Mutations in an antibody Fv directed at a mycobacterial DUF222 protein

The target, a DUF222 domain-containing protein from Mycobacteriaceae (possibly a single domain of it): MSSNDALTTLLDRLDAADRSLAALPLSDMTPRELEEVLRRLDRSIALADELQQRLLGRLITIGNPMRMGGATWAEVLSRHLRISPAEAQRRVARAAHAA

The starting Fv, with heavy and light chains each numbered sequentially: VH: DVQLQESGPSLVKPSQTLSLTCSVTGDSISEGGWSWIRKFPGNRLEYMGYVSFYGNTYYNPSLKSRISITRDTSKNQYYLDLNSVTTEDTATYYCANLALDYWGQGTLVTVSA VL: DIVLTQSPATLSVTPGNSVSLSCRASQSVYFFLHWYQQKSHESPRLLIKAAKILESGIPSRFSGSGSGTDFTLSINSVETEDFGMYFCQQSFNLPLTFGGGTKLEIK

Structure prediction before any mutation:
Amino acid sequence: MSSNDALTTLLDRLDAADRSLAALPLSDMTPRELEEVLRRLDRSIALADELQQRLLGRLITIGNPMRMGGATWAEVLSRHLRISPAEAQRRVARAAHAA
Amino acid sequence: DVQLQESGPSLVKPSQTLSLTCSVTGDSISEGGWSWIRKFPGNRLEYMGYVSFYGNTYYNPSLKSRISITRDTSKNQYYLDLNSVTTEDTATYYCANLALDYWGQGTLVTVSA
Amino acid sequence: DIVLTQSPATLSVTPGNSVSLSCRASQSVYFFLHWYQQKSHESPRLLIKAAKILESGIPSRFSGSGSGTDFTLSINSVETEDFGMYFCQQSFNLPLTFGGGTKLEIK
Repeated sequence: MSSNDALTTLLDRLDAADRSLAALPLSDMTPRELEEVLRRLDRSIALADELQQRLLGRLITIGNPMRMGGATWAEVLSRHLRISPAEAQRRVARAAHAA
Repeated sequence: DVQLQESGPSLVKPSQTLSLTCSVTGDSISEGGWSWIRKFPGNRLEYMGYVSFYGNTYYNPSLKSRISITRDTSKNQYYLDLNSVTTEDTATYYCANLALDYWGQGTLVTVSA
Repeated sequence: DIVLTQSPATLSVTPGNSVSLSCRASQSVYFFLHWYQQKSHESPRLLIKAAKILESGIPSRFSGSGSGTDFTLSINSVETEDFGMYFCQQSFNLPLTFGGGTKLEIK
């Protein structure tokens, strides 16, 4: 029995929540409701950014970019996350500095 | 236990294409990444490029599109082609895995008229 | 390209003594710095990865330290088998680059 089932369940719930948020009927919502979603989303984005930084820090510390098809972590991130090489390098540098 | 061995000509004339083979044993090349590195007279090492297990490549810009790295998974070999060589391409050529922790013995290639 | 500058170019030592070899990067490579040994007529051999992690099978008299731009390879109580060339290599950015090497020779 692996903990992989628990992680998969968590990520599936995240995907479902993301789909529900994307489908919000904005035209039917009150100004108060729109503001609350905006505020909650802003907090969620901040938490996600912090999580991404910690995930990357762990990955570059214990992982091997070769197993993901690149000689550097910036290459791997740029390819897999479809971000520019410059942005990938900035993320790797930030994660490596905090390590 | 992974082993790599370079093979190819030891003498190449200027303007020709330098072609080398790396034979890999102890692992399938389709499940790893593979590099070429060269060492010039005077002990300067230059990373030339790689082919990954996905089949994507990287080439050092210093080689200006003269380089091609390919593989043949049925023979468990990968290859270096370096076009339009000059005497400045005289070096010992090494194959290595992508992590650079397994290296071949190296083969000296001299470019001379 | 990230330039790695190794010093000294040559280091003469009597077996039994300890030495330190320096590698300086032209910009921060954080901990993405690795050390290799190359003896005459042999291929490079990885000693230290990620600045300070000793590769399997490498004697514990080898150690690495540093981060950012300044890195040191230390050999405690040099043995006769340790003589040869030492190179640093960075994997922070492409192209991967190597230092010019330090020759460790018998005094």

The site spanned target residues 60 to 99 and was mostly helical, with a loop from Gly69 to Thr72. The heavy chain covered this loop and its flanks, while the light chain reached from the loop to Ile60, Trp73 and the C-terminal helix. Below, residues marked heavy or light belong to the antibody, and their partners to the target. All structures and binding outcomes were computed, and none was measured.

Round 1 changed heavy Tyr54 to His, heavy Tyr58 to Arg and heavy Leu98 to Val. Tyr54 had rested on Gly69, Tyr58 had grazed Glu75, and Leu98 had lain against Met66 and Ala71. Under these mutations, predicted affinity fell far below that of the starting Fv, which remained the current lead. The variant could not be placed reliably. Valine may have been too short to reach Met66, but no mutation was isolated.

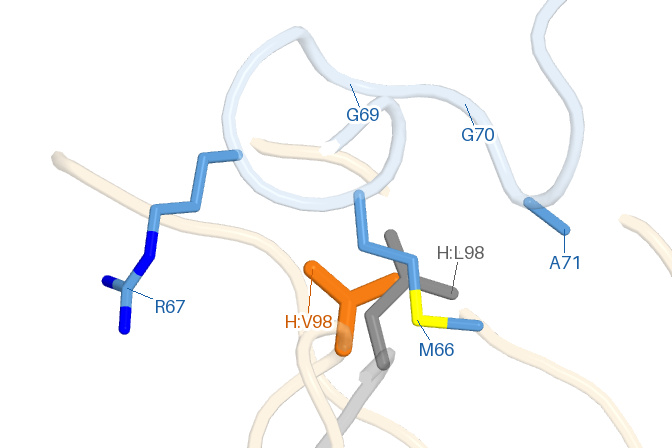
Heavy Leu98 to Val near Met66 and Ala71, with the old side chain gray, the new one orange and target residues blue. Each close-up shows one of several predicted models, with close polar atoms joined by dashes; a bond that most other predictions lack is treated as absent in the text.

Round 2 changed heavy Tyr54 to Leu and light Tyr30 to Trp. The former had touched Gly69, the latter Ala93, Ala96 and His97. Modelled affinity was greatly diminished versus the current lead, and the binding position became uncertain. Either losing a flat ring over the glycine or adding bulk against the helix could have been responsible.

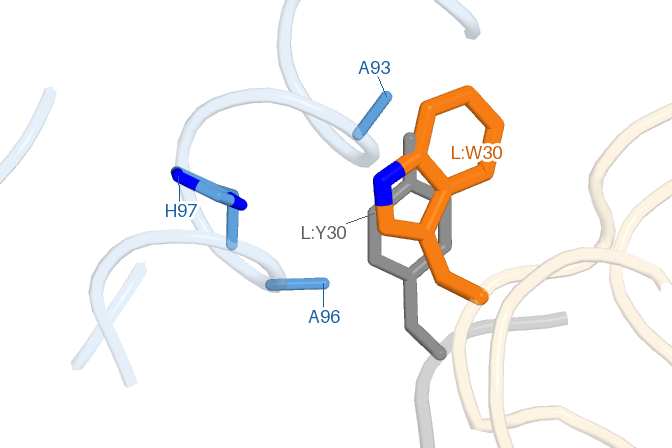
Light Tyr30 to Trp beside Ala93, Ala96 and His97.

Round 3 changed heavy Tyr50 to Pro and light Asn93 to Asp. Tyr50 had contacted Ala71 and hydrogen-bonded to Glu75, and Asn93 had hydrogen-bonded to Gln89. The pair was predicted to weaken binding severely, and no dependable complex emerged. Proline cannot replace the tyrosine's hydrogen bond and may distort the strand, although the aspartate could also have contributed.

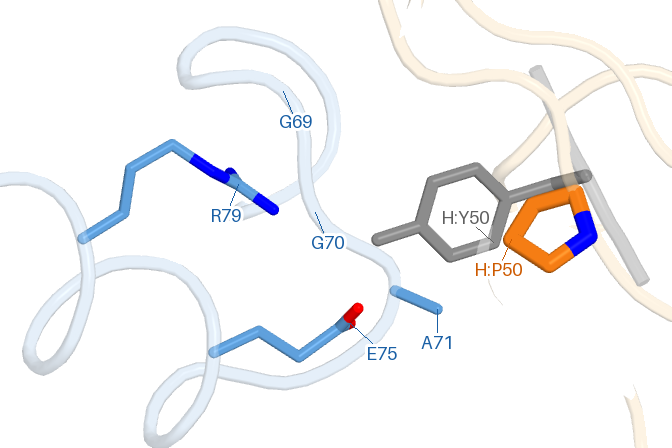
Heavy Tyr50 to Pro near Ala71, Glu75 and Arg79, overlaid on the earlier design's pose.

Round 4 changed heavy Ser52 to Thr, light Phe92 to Val and light Leu94 to Ile. Ser52 had touched Gly69, and Leu94 had touched Thr72 and Glu75. Phe92 had covered Gln89, Val92 and Ala93, its backbone hydrogen-bonding to Gln89. Computed affinity moved sharply downward, with no settled placement. All three replacements branch next to the backbone, which may have crowded the loops, and valine also offers less surface than phenylalanine.

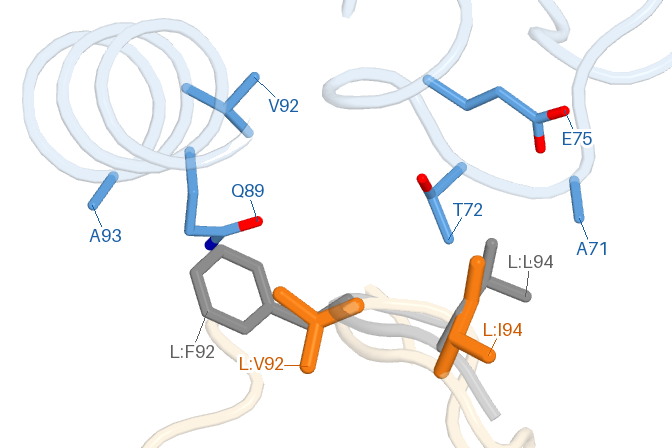
Light Phe92 to Val and light Leu94 to Ile near Thr72, Glu75, Gln89, Val92 and Ala93.

Round 5 changed heavy Asn56 to Ile, heavy Leu98 to Ile and light Tyr30 to Phe. Asn56 had brushed Gly69 and Arg79, Leu98 had met Met66 and Ala71, and Tyr30 had lain along Ala93, Ala96 and His97. Predicted affinity was diminished versus the current lead. Ile56 now pressed on Arg79, Ile98 added Gly70, and Phe30 kept the same partners. These contacts did not explain the decline.

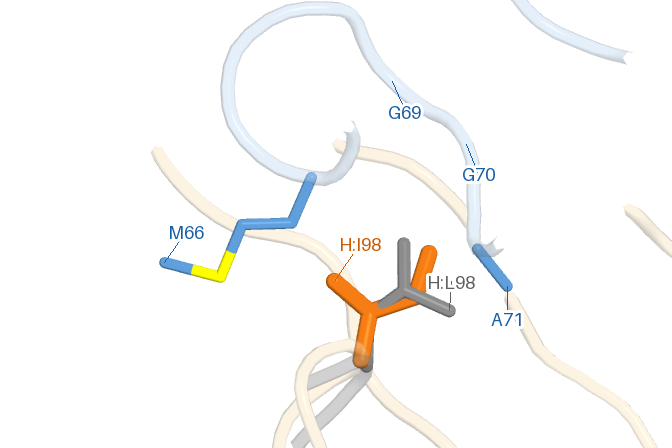
Heavy Leu98 to Ile beside Met66, Gly69, Gly70 and Ala71.

Round 6 changed only light Tyr30 to Phe, at its contact with Ala93, Ala96 and His97. The mutation had essentially no effect on predicted binding and was not kept. Phenylalanine touched the same residues, so the hydroxyl appeared dispensable. This also pointed to the heavy-chain mutations as the likelier cause in round 5.

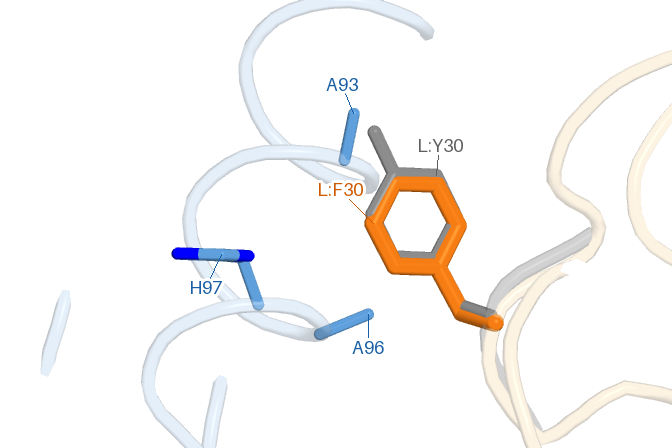
Light Tyr30 to Phe against Ala93, Ala96 and His97.

Round 7 changed heavy Phe53 to Ser, light Tyr30 to Phe and light Phe32 to Leu. Phe53 had spanned Arg67, Met68 and Gly69, Tyr30 had faced the C-terminal helix, and Phe32 had nestled among Ile60, Trp73, Val92 and Ala96. Under these mutations, modelled affinity dropped steeply and the Fv could not be positioned with confidence. Since Phe30 alone was neutral, shrinking one or both of the other rings was the probable cause.

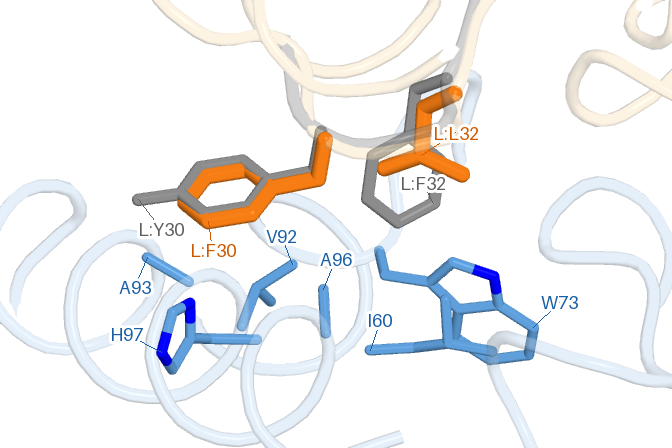
Light Tyr30 to Phe and light Phe32 to Leu near Ile60, Trp73, Val92, Ala93, Ala96 and His97.

Round 8 changed light Ser91, which had only skimmed Ala71 and Thr72, to Gly. Expected affinity was lower than that of the current lead. The glycine kept the same faint contacts, so the cause may have been a more flexible light CDR3.

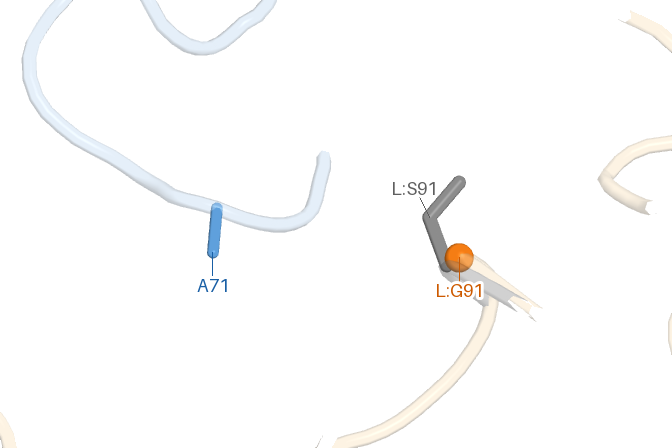
Light Ser91 to Gly near Ala71.

Round 9 changed light Phe32, which had sat among Ile60, Trp73, Val92 and Ala96, to Tyr. This greatly weakened predicted binding and left no trustworthy complex. The added hydroxyl probably lacked both room and a polar partner in this hydrophobic patch. Together with round 7, this suggested a close fit to phenylalanine.

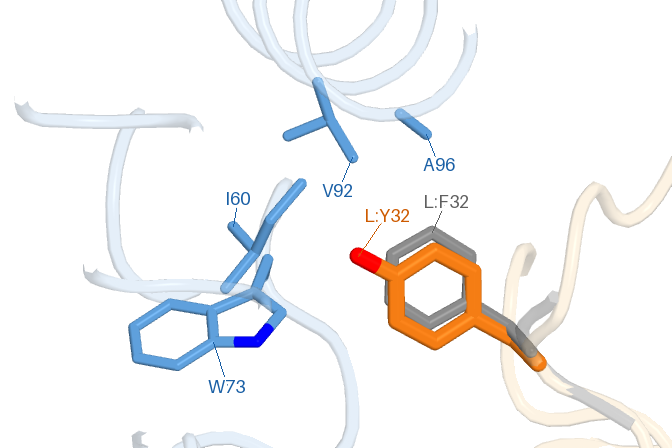
Light Phe32 to Tyr among Ile60, Trp73, Val92 and Ala96.

Round 10 changed heavy Phe53, which had lain across Arg67, Met68 and Gly69, to Gln. Under this mutation, computed affinity moved upward, and the variant became the current lead. Gln53 hydrogen-bonded to the backbone of Arg67. Nearby, heavy Tyr50 gained a hydrogen bond to Arg79, and heavy Asn56 closed against that arginine. Exposed target backbone apparently suited a long polar side chain better than a ring, and the serine of round 7 may have been too short to serve.

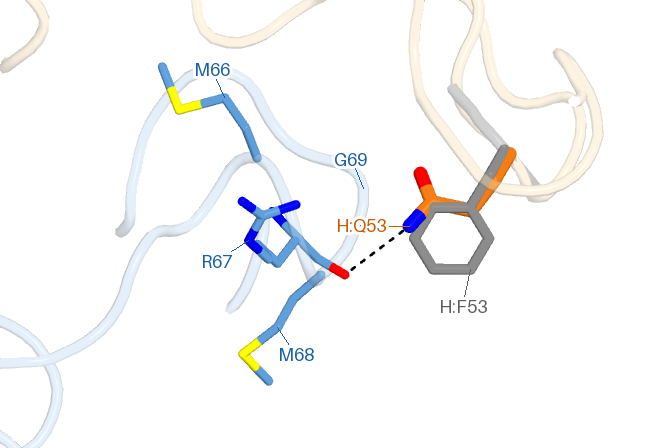
Heavy Phe53 to Gln beside Met66, Arg67, Met68 and Gly69.

Round 11 changed heavy Tyr50 to Trp, light Tyr30 to Val and light Leu94 to Trp. Tyr50 had touched Ala71 and bonded to Glu75 and Arg79, Tyr30 had covered Ala93, Ala96 and His97, and Leu94 had met Thr72 and Glu75. Predicted affinity was far below that of the current lead, without a reliable placement. Two tryptophans may have crowded the area around Glu75, while valine gave up a ring on the helix.

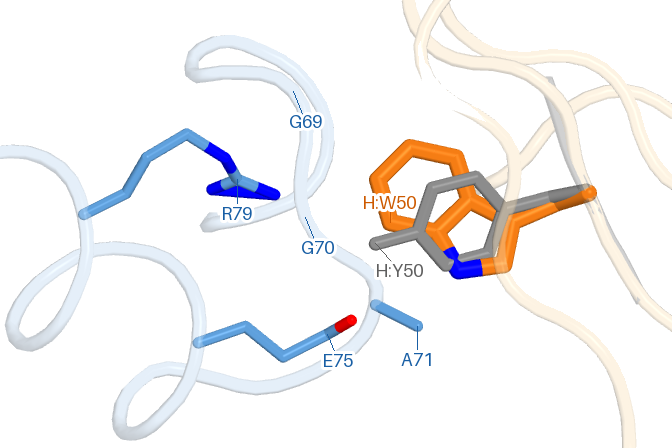
Heavy Tyr50 to Trp near Ala71, Glu75 and Arg79, overlaid on the earlier design's pose.

Round 12 changed heavy Tyr50 to Trp and light Phe92 to Val. The tyrosine had bridged Glu75 and Arg79, and the phenylalanine had engaged Gln89 and Ala93. The pair weakened modelled binding severely, leaving the complex poorly defined. Tryptophan lacks the hydroxyl that can both donate and accept a hydrogen bond, but its effect could not be separated from the valine's.

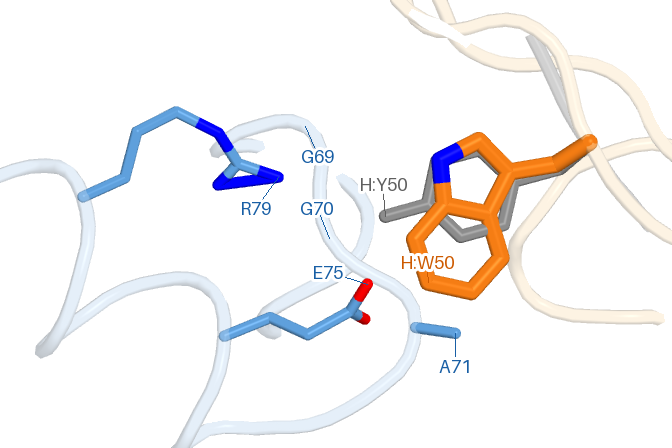
Heavy Tyr50 to Trp superimposed on the earlier design's pose, with Gly69, Gly70, Ala71, Glu75 and Arg79.

Round 13 changed heavy Leu98 to Tyr, light Tyr30 to Gln and light Leu94 to Asp. Leu98 had fitted against Met66, Gly70 and Ala71, Tyr30 against Ala93, Ala96 and His97, and Leu94 against Thr72 and Glu75. Expected affinity fell a long way, and no binding position was convincing. Plausible causes included an oversized ring against the target loop and repulsion between the aspartate and Glu75.

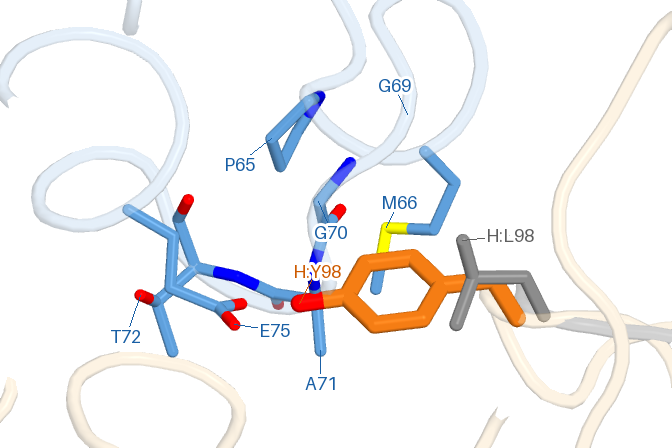
Heavy Leu98 to Tyr near Met66, Gly70 and Ala71, overlaid on the earlier design's pose.

Round 14 changed heavy Ser52 to Asn and light Phe31 to Trp. Ser52 had touched Gly69, and Phe31 had touched Ile60 and Ala96. Predicted affinity improved over the current lead, and both mutations were carried forward. Asn52 added a hydrogen bond to the Gly69 backbone, while Trp31 kept both partners and reached Ala99. Heavy Tyr54 lost Gly69, and light Phe32 lost Val92 and Ala96. The new bond, the broader ring or both presumably outweighed those losses.

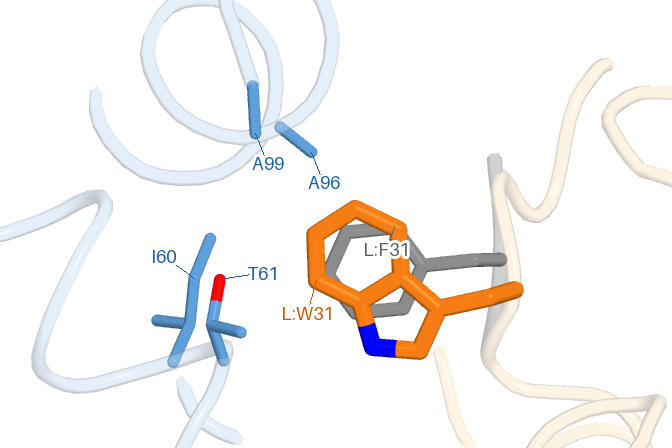
Light Phe31 to Trp beside Ile60, Thr61, Ala96 and Ala99.

Round 15 changed heavy Asn56 to Asp and light Tyr30 to Phe. Asn56 by then only grazed Arg79, and Tyr30 still lay on Ala93, Ala96 and His97. The pair left computed binding about the same and was not adopted. Asp56 settled against Arg79 and Phe30 kept its partners, but light Phe32 lost Ile60. Any attraction between the opposite charges may have been small or offset.

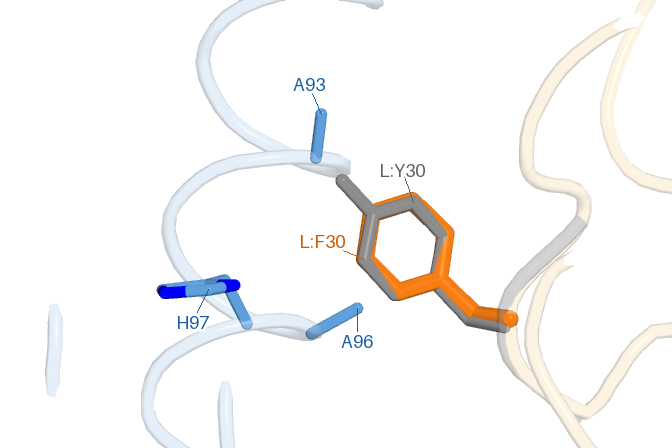
Light Tyr30 to Phe next to Ala93, Ala96 and His97.

Round 16 changed heavy Tyr50 to Asp, heavy Leu98 to Tyr and light Trp31 to Met. Tyr50 had contacted Ala71 and bonded to Glu75, Leu98 had touched Met66, Gly70 and Ala71, and Trp31 had covered Ile60, Ala96 and Ala99. Under these mutations, predicted affinity plunged and the placement became unreliable. An acid facing Glu75, extra bulk at the loop and the loss of a broad ring could each have contributed.

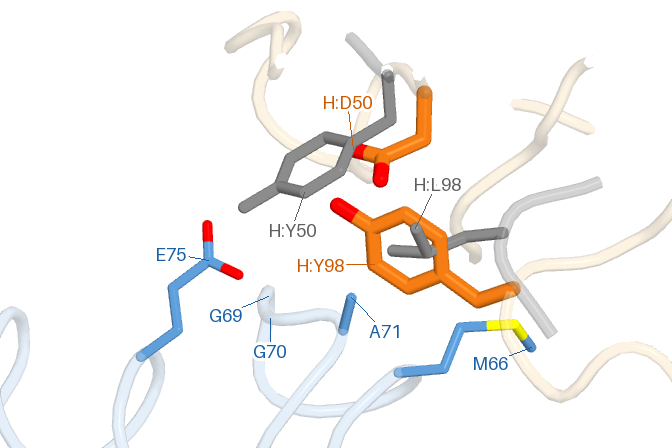
Heavy Leu98 to Tyr and heavy Tyr50 to Asp near Met66, Ala71 and Glu75.

Round 17 changed heavy Asn56 to Asp, heavy Ala99 to Gly and light Asn93 to Ser. Asn56 had brushed Arg79, Ala99 had rested on Met66, and Asn93 had hydrogen-bonded to Gln89. Modelled affinity improved, and this variant became the current lead. Asp56 lay against Arg79, whereas Gly99 scarcely reached Met66 and Ser93 only skimmed Thr72 and Gln89. The contacts did not readily explain the gain. Since Asp56 had brought no net benefit in round 15, the smaller side chains may have helped the Fv seat itself.

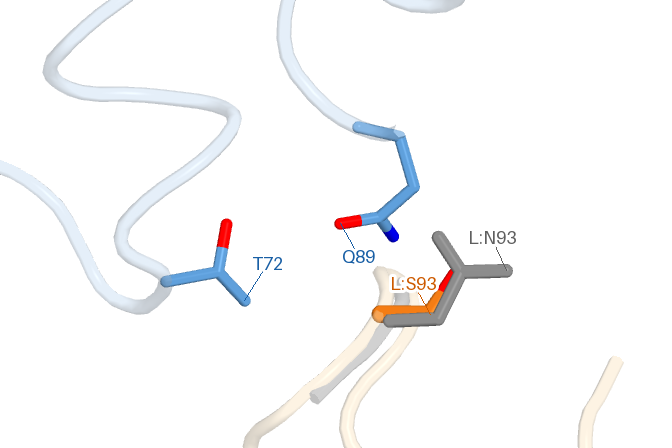
Light Asn93 to Ser near Thr72 and Gln89.

Round 18 changed heavy Gln53 to Leu, light Phe92 to Thr and light Leu96 to Trp. Gln53 had bonded to the Arg67 backbone, Phe92 had engaged Gln89 and Ala93, and Leu96 had touched Ala71. The set was predicted to weaken binding greatly, and no credible complex resulted. Leucine cannot make the glutamine's hydrogen bond, threonine offers little surface, and tryptophan may have crowded Ala71, but their shares were unknown.

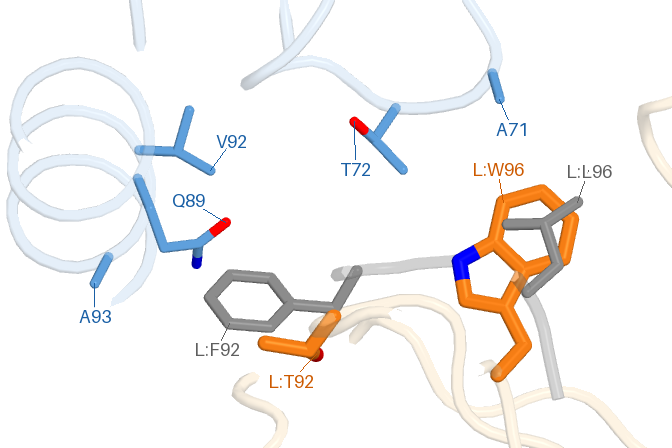
Light Phe92 to Thr and light Leu96 to Trp near Ala71, Thr72, Gln89, Val92 and Ala93.

The best design came from round 17 and carried heavy Asn52, Gln53, Asp56 and Gly99 with light Trp31 and Ser93. It was predicted to bind far better than the starting Fv, with moderate confidence in its interface.

Its sequence: VH: DVQLQESGPSLVKPSQTLSLTCSVTGDSISEGGWSWIRKFPGNRLEYMGYVNQYGDTYYNPSLKSRISITRDTSKNQYYLDLNSVTTEDTATYYCANLGLDYWGQGTLVTVSA VL: DIVLTQSPATLSVTPGNSVSLSCRASQSVYWFLHWYQQKSHESPRLLIKAAKILESGIPSRFSGSGSGTDFTLSINSVETEDFGMYFCQQSFSLPLTFGGGTKLEIK

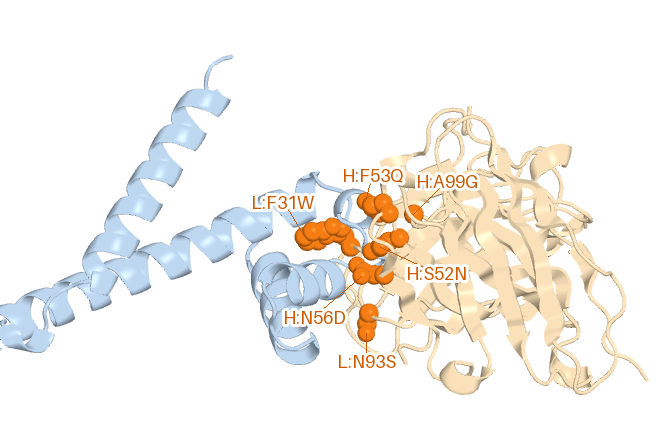
The final complex, with the target pale blue, the Fv pale orange and side chains that differ from the start as orange spheres.

On the heavy chain, the predictions favored polar side chains able to reach the target backbone, with Gln53 at Arg67 and, less certainly, Asn52 at Gly69. Tyr50 bonded to Glu75 and Arg79, Asp56 offered a complementary charge beside Arg79, and Leu98 supplied a medium-sized hydrophobic group against Met66 and the loop. On the light chain, they favored rings along the helices: Tyr or Phe at 30, Trp31 over Ile60, Ala96 and Ala99, Phe32 against Ile60 and Trp73, and Phe92 at Gln89 and Ala93. Light Leu94 and Leu96 completed the contact with the loop, and small residues suited heavy 99 and light 93, at least together.

The clearest mutations to avoid, each unfavorable by itself in the predictions, were light Phe32 to Tyr and light Ser91 to Gly. Every variant that replaced heavy Tyr50, heavy Leu98, light Phe92 or light Leu94 also fared worse, as did those placing acids near Glu75 or extra bulk near Ala71, although that evidence came only from combined mutations.